# Designing a minibinder against UPF0225 protein CGSHiGG_04185

The target was UPF0225 protein CGSHiGG_04185 from Haemophilus influenzae.

Target sequence: MSEISTALSEDCPCQSSHHYADCCGKFHLRQAFPETAEQLMRSRYTAYVLKNIPYIVVTTVPSQQTLLKPRLLQEWADNTTWLGLEILKTESLTKTQSAVEFKAIFQGEECEQAHQERSIFVKIEDRWYFVDPTVSLPTMKQPCVCGSGKKFKHCCGGFL

Starting binder sequence: MKILFRLKSKLRKKYPGELSMGFYIKLLEHYKEKKAREGEINEEELEREFEKMAKEFLRRYRRR

This is the structural model for those sequences.
Amino acid sequence: MSEISTALSEDCPCQSSHHYADCCGKFHLRQAFPETAEQLMRSRYTAYVLKNIPYIVVTTVPSQQTLLKPRLLQEWADNTTWLGLEILKTESLTKTQSAVEFKAIFQGEECEQAHQERSIFVKIEDRWYFVDPTVSLPTMKQPCVCGSGKKFKHCCGGFL
Amino acid sequence: MKILFRLKSKLRKKYPGELSMGFYIKLLEHYKEKKAREGEINEEELEREFEKMAKEFLRRYRRR
């Protein structure tokens, strides 16, 4: 049997110490949905490891999904070898916004390198989504990307 | 591709923890568009363009 088929019994790439099937795999298969921003973040990291770009798209704030470029995301995933993940900090910013700071290790040209990021996530209708700061954002006075009806400055924009 | 890796590494050192993964993906897009348009990449010119993109990103989303 190939290594792909045994991935379900392997430790999750997100390094949670759980098997993939019981950690990020259930979210990728839509058998369950992340209950915290950290769970979502781990599942998106694992999606990049496994090159599951559809999962990256559907877990981004809905109003931003059509602004993503799946082929570019695919190329990035194909050219990046992820080696590990460490969650540095999680913060509940409001009832519906959370931050996750993490360090992801990847294979550089000559040595391992680290990517550190503080990512913002928003809960919309009981589901967590990534707020992408690199696609077109509303102005600070326009309605927030999350659909709350609040001004961007006083909602997700205040935490970016 | 070696140029792209070197310049991204420089940015990670200069702006540790400040540039999102999506930003680095946009650098890949910029590189591809420049190469398609111009063929051969001038590293110094690309570095200046990447720095400008990083400063603009940080200006829009700066927290520090």

Every structure and outcome described here was predicted by a model, and none was measured in an experiment.

## Helix 2 and the surface around the target's Trp76

The first step, M21E/Y24M, changed two residues in helix 2 of the binder. Met21 lay against the target's Tyr48, Trp76, Trp82 and His115, with backbone hydrogen bonds to His115 and Glu117, while the binder's Tyr24 also rested on Trp76 and His115. Predicted affinity fell sharply, and the binder could no longer be placed reliably. Burying a charge among aromatic rings was probably costly, although losing the tyrosine ring may also have mattered.

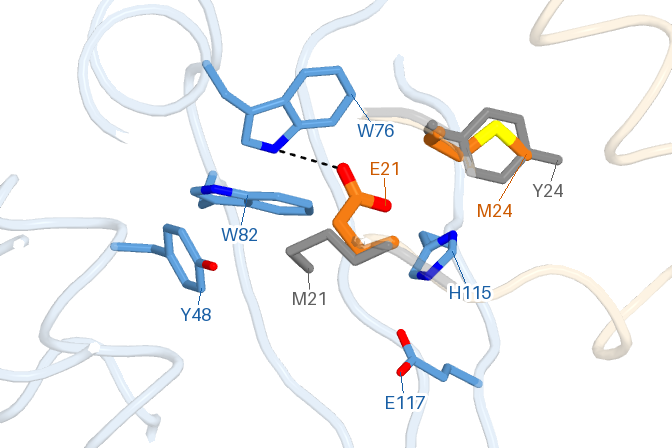
M21E/Y24M, with old side chains in gray, new ones in orange, and the target's Tyr48, Trp76, Trp82, His115 and Glu117 in blue. Throughout, dashed lines are the polar contacts of just the one model drawn; a bond that most other predictions lack is treated as absent in the text.

Step 2 applied I25W/L28I to the starting design. Ile25 touched the target's Leu72, Leu73 and Trp76, and Leu28 touched the target's Leu72, Glu75 and Trp76. The result was a large fall in predicted affinity, with no trustworthy binding pose. Tryptophan may have been too bulky here, or the β-branched isoleucine may have fitted position 28 poorly.

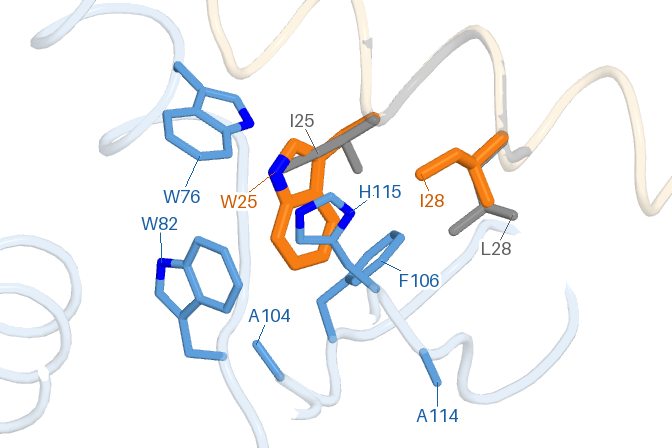
I25W/L28I, with the earlier binder superimposed on the new pose, near the target's Trp76, Trp82, Phe106 and His115.

In step 3, F5Y/I25A added a hydroxyl to Phe5 in helix 1, which only grazed the target's Glu109, and shortened Ile25 where it met the target's leucines and Trp76. Predicted affinity fell far below that of the start, and the binder's position was again uncertain. Alanine plausibly left a hydrophobic space unfilled, though its effect was not separated from that of F5Y.

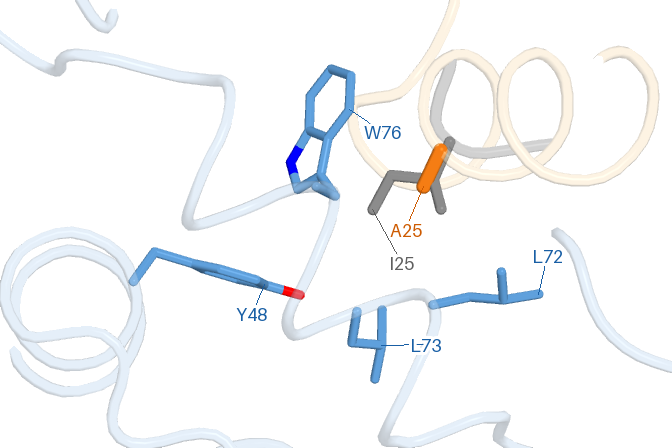
I25A beside the target's Tyr48, Leu72, Leu73 and Trp76.

Step 4, Y24V/I25M, replaced two neighbors that both leaned on the target's Trp76. Predicted affinity fell steeply, and no dependable complex emerged. Both replacements were hydrophobic, which suggested that this surface required a particular shape as well as nonpolar character. The starting design remained the best design so far.

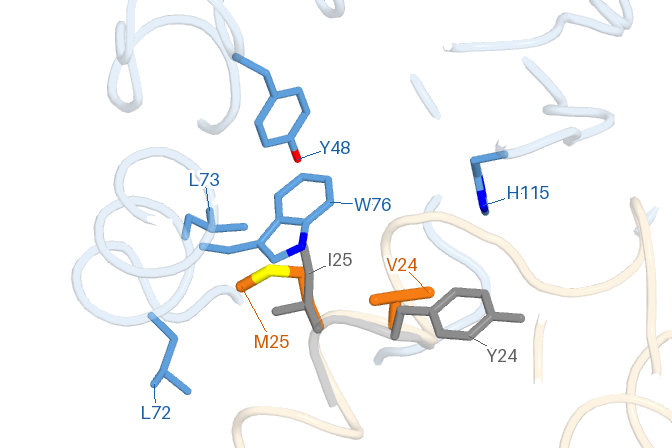
Y24V/I25M with the target's Tyr48, Leu72, Leu73, Trp76 and His115.

## The ends of helix 2 and the C-terminal tail

Step 5 was I25M/R63V. Ile25 sat on the target's Leu72, Leu73 and Trp76, while Arg63, in the binder's tail, held a positive charge near the target's Arg118. A large fall in predicted affinity followed. Val63 reached the target's Met140, but Met25 missed the target's Leu72. The binder's Tyr24 also lost the target's Trp76, and its Leu28 lost the target's Leu72 and Glu75. Flexible methionine may have seated the helix less well than isoleucine.

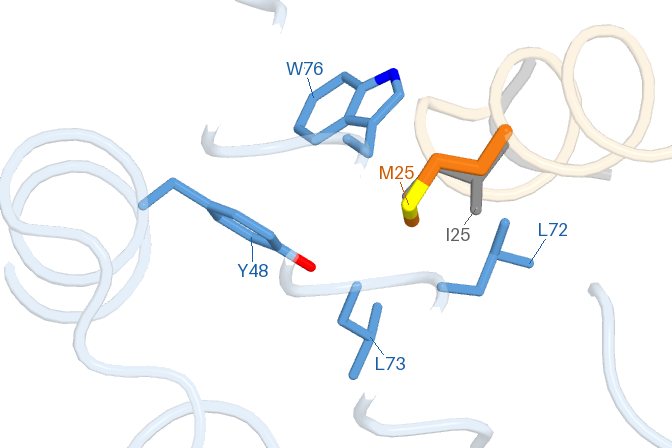
I25M facing the target's Tyr48, Leu72, Leu73 and Trp76.

Step 6, M21V/R63V, removed the same tail charge and shortened Met21 in the target's aromatic pocket. Predicted affinity fell. Val21 still touched the target's Trp76 and His115, but lost Tyr48, Trp82 and the backbone hydrogen bond to His115. The binder's Val63 found no lasting partner. Valine was probably too short to fill the pocket.

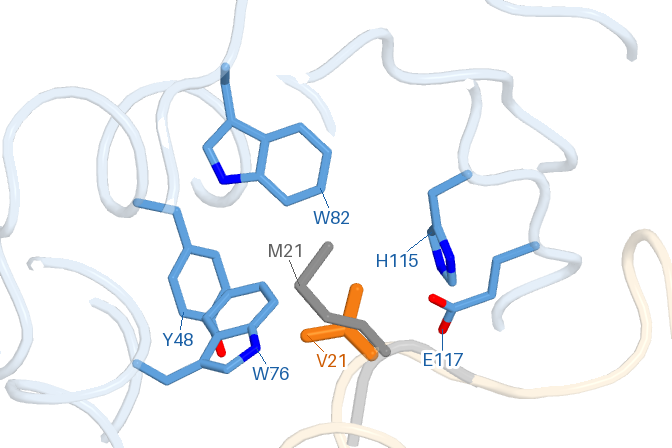
M21V among the target's Tyr48, Trp76, Trp82, His115 and Glu117.

Step 7 introduced S9Y/E29W. Ser9 in helix 1 lightly brushed the target's Gln113, and Glu29 lay against the target's Leu72 and formed a salt bridge with its Lys69. Relative to the start, predicted affinity fell. Tyr9 settled on the target's Gln113 and Trp29 on its Leu72, but the salt bridge disappeared, and the binder's Ile25 and Leu28 lost some packing. The added aromatic surface apparently did not repay these losses.

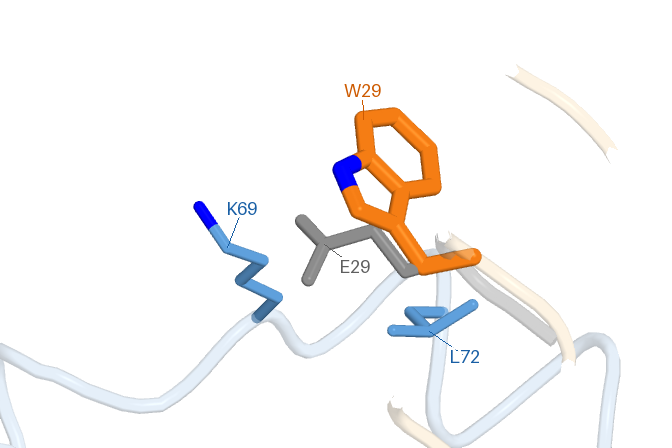
E29W next to the target's Lys69 and Leu72.

In step 8, M21Q/R63K replaced the methionine in the aromatic pocket with a polar residue of similar length, and the arginine near the target's Arg118 with lysine. Predicted affinity rose, making this the best design so far. Gln21 kept the backbone hydrogen bonds, lay against the target's Tyr48 and Trp76, and added a hydrogen bond to Trp76. The binder's Lys63 had no persistent target contact. The new bond, reduced charge repulsion, or both could explain the gain.

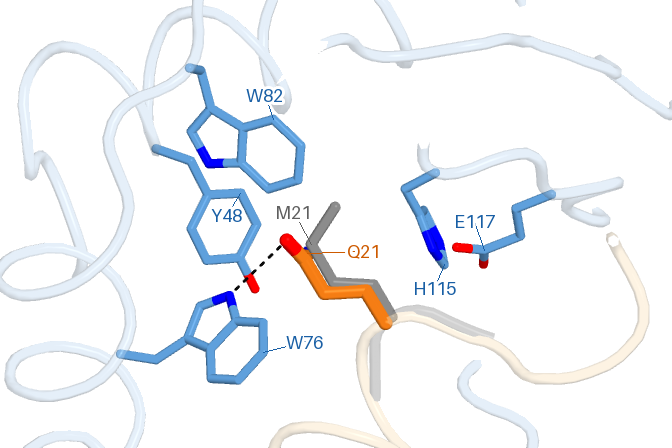
M21Q with the target's Tyr48, Trp76, Trp82, His115 and Glu117.

Step 9 added G22S/R64Q to that design. Gly22 made only glancing contact with the target's Thr134, and Arg64 had no regular partner. Predicted affinity rose slightly, and both substitutions were carried forward. Ser22 formed a hydrogen bond to the target's Asp132 and touched Pro133 and Thr134, although the binder's Lys26 lost its bond to the Thr134 backbone. Because the binder's Gln64 remained unengaged, serine seemed the likelier contributor, but it was not tested alone.

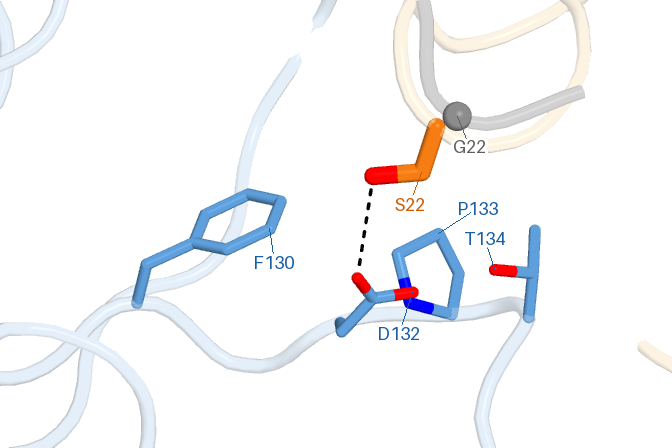
G22S beside the target's Phe130, Asp132, Pro133 and Thr134.

## Helix 1 and the contacts along helix 2

Step 10, F5K/E18R, changed a helix 1 residue and a loop residue, neither of which consistently touched the target in the best design so far. Predicted affinity was essentially unchanged, and the pair was set aside. Lys5 reached the target's Glu109, while the binder's Arg18 stayed free. Although lysine suited an acidic neighbor, such a contact may have been worth little in competition with water.

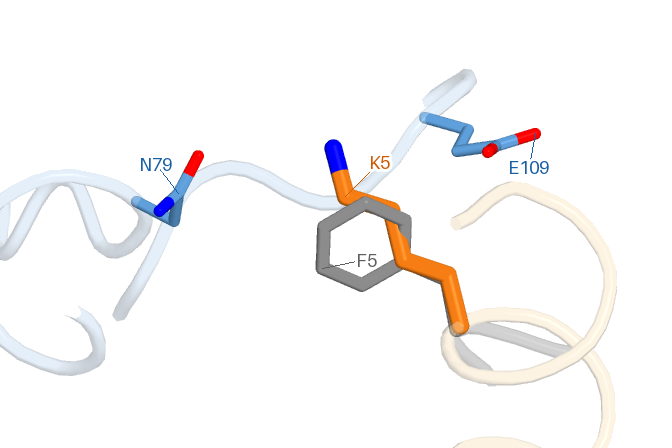
F5K near the target's Asn79 and Glu109.

Step 11 was Q21M/K32L. It restored methionine where Gln21 hydrogen-bonded to the target's Trp76, and replaced Lys32, which formed a salt bridge with the target's Glu75. Predicted affinity fell sharply, leaving no reliable pose, and the variant was dropped. Removing polar interactions at two separate points on helix 2 may have loosened it. Methionine alone was an unlikely explanation, since it had fitted the starting design.

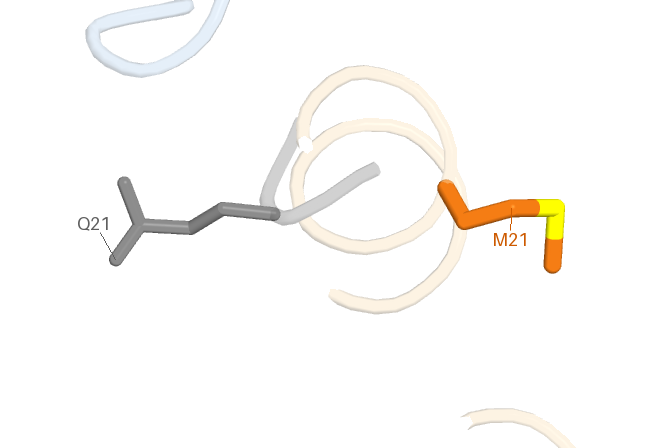
Q21M, with the earlier binder superimposed on the new pose.

Step 12 made F5K/K8M in the design from step 9. Phe5 lacked a stable target contact, and Lys8 only skimmed the target's Trp76. Predicted affinity rose, and this became the best design so far. Lys5 met the target's Glu109, Met8 rested on the target's Trp76, and the binder's Tyr61 gained contact with the target's Met140. Since F5K had brought no gain alongside E18R, the comparison pointed tentatively to Met8, whose nonpolar side chain suited an indole ring.

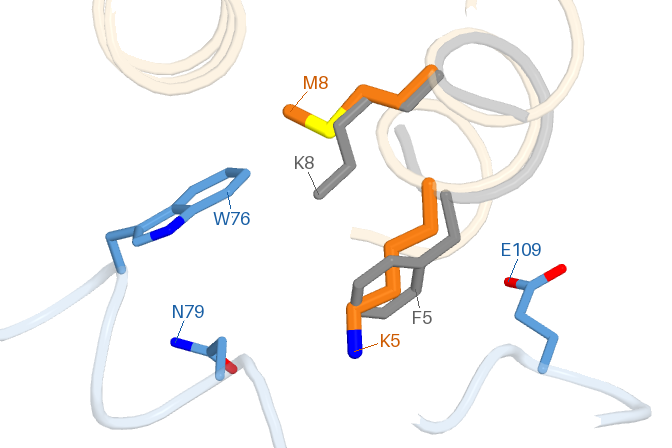
F5K/K8M with the target's Trp76, Asn79 and Glu109.

In step 13, K32L/R62P removed the lysine paired with the target's Glu75 and a helix 3 arginine that hydrogen-bonded to the backbone of the target's Arg118. Predicted affinity held about level, and neither substitution was kept. Leu32 scarcely reached the target's Leu72 and Glu75, and Pro62 just brushed the target's Leu160. The two polar interactions appeared dispensable in this background.

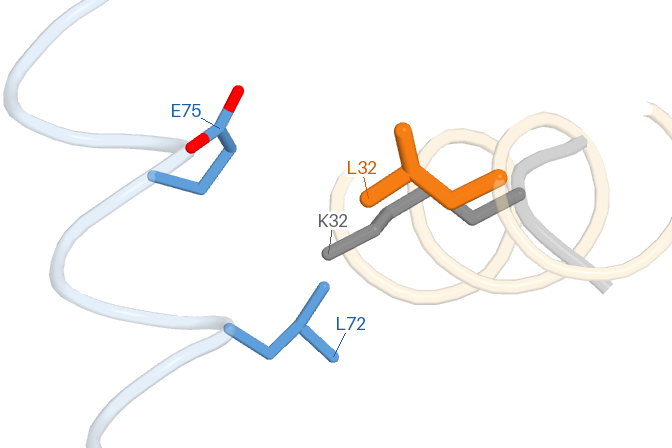
K32L opposite the target's Leu72 and Glu75.

Step 14, Q21M/Y24F, exchanged the glutamine bonded to the target's Trp76 and removed the hydroxyl from Tyr24, which lay on the target's Trp76 and His115. There was little change in predicted affinity, so the step 12 design stood. Met21 gave up the side-chain hydrogen bond but regained packing against the target's Trp82 and His115, and the binder's Phe24 preserved the tyrosine's contacts. Extra packing may have offset the lost bond, and the ring seemed to be the useful part of residue 24.

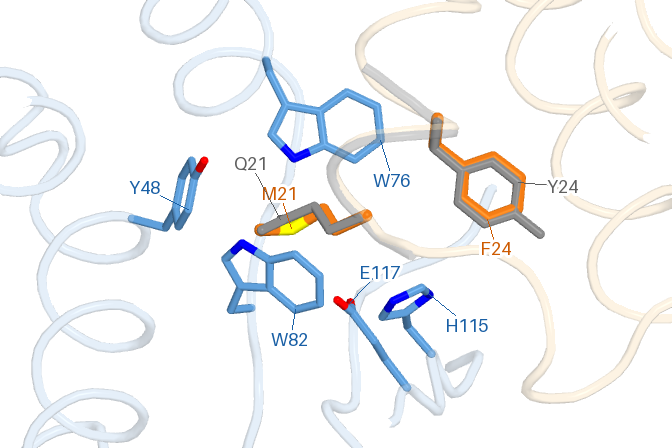
Q21M/Y24F among the target's Tyr48, Trp76, Trp82, His115 and Glu117.

Step 15, H30Y/K32L, altered His30, which had no sustained target contact, together with the lysine that bridged to the target's Glu75. Predicted affinity stayed about the same, and the pair was not adopted. Tyr30 remained out of contact, and Leu32 only grazed the target's Leu72 and Glu75. This salt bridge again seemed optional. The contacts did not settle why Q21M and K32L were tolerated separately in this background but not together in step 11.

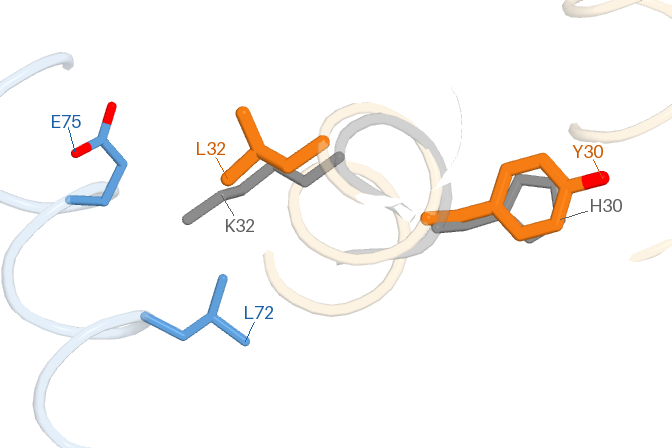
H30Y/K32L with the target's Leu72 and Glu75.

## The interface as a whole

The best design overall came from step 12 and carried F5K/K8M/M21Q/G22S/R63K/R64Q. Its predicted affinity was far above that of the start, and its interface was modelled with confidence.

Final binder sequence: MKILKRLMSKLRKKYPGELSQSFYIKLLEHYKEKKAREGEINEEELEREFEKMAKEFLRRYRKQ

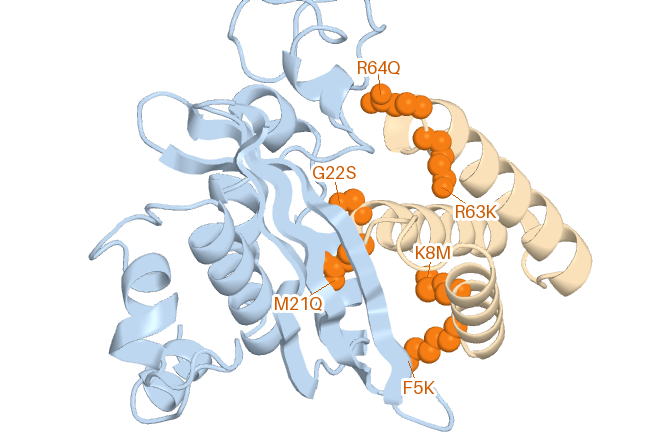
The whole final complex, with the target in pale blue, the binder in pale orange and the side chains that differ from the start as orange spheres.

The predictions favored a binder that surrounded the target's Trp76. On the binder, this meant a long, uncharged glutamine or methionine at position 21, an aromatic ring at 24, isoleucine at 25, leucine retained at 28, and probably methionine at 8. Around this core, the favored design placed a small hydrogen-bonding residue at 22 beside the target's Asp132 and an acidic residue at 29 opposite the target's Lys69. Its lysines at 5 and 32 met target glutamates but seemed less important. The binder's Phe57 and Tyr61 covered a second patch, including the target's Pro133, Leu137 and Met140, although neither was varied.

The predictions disfavored variants with glutamate or valine at binder position 21, a nonaromatic residue at 24, tryptophan, alanine or methionine at 25, or tryptophan at 29. Because the substitutions came in pairs, these preferences for individual positions remained inferences.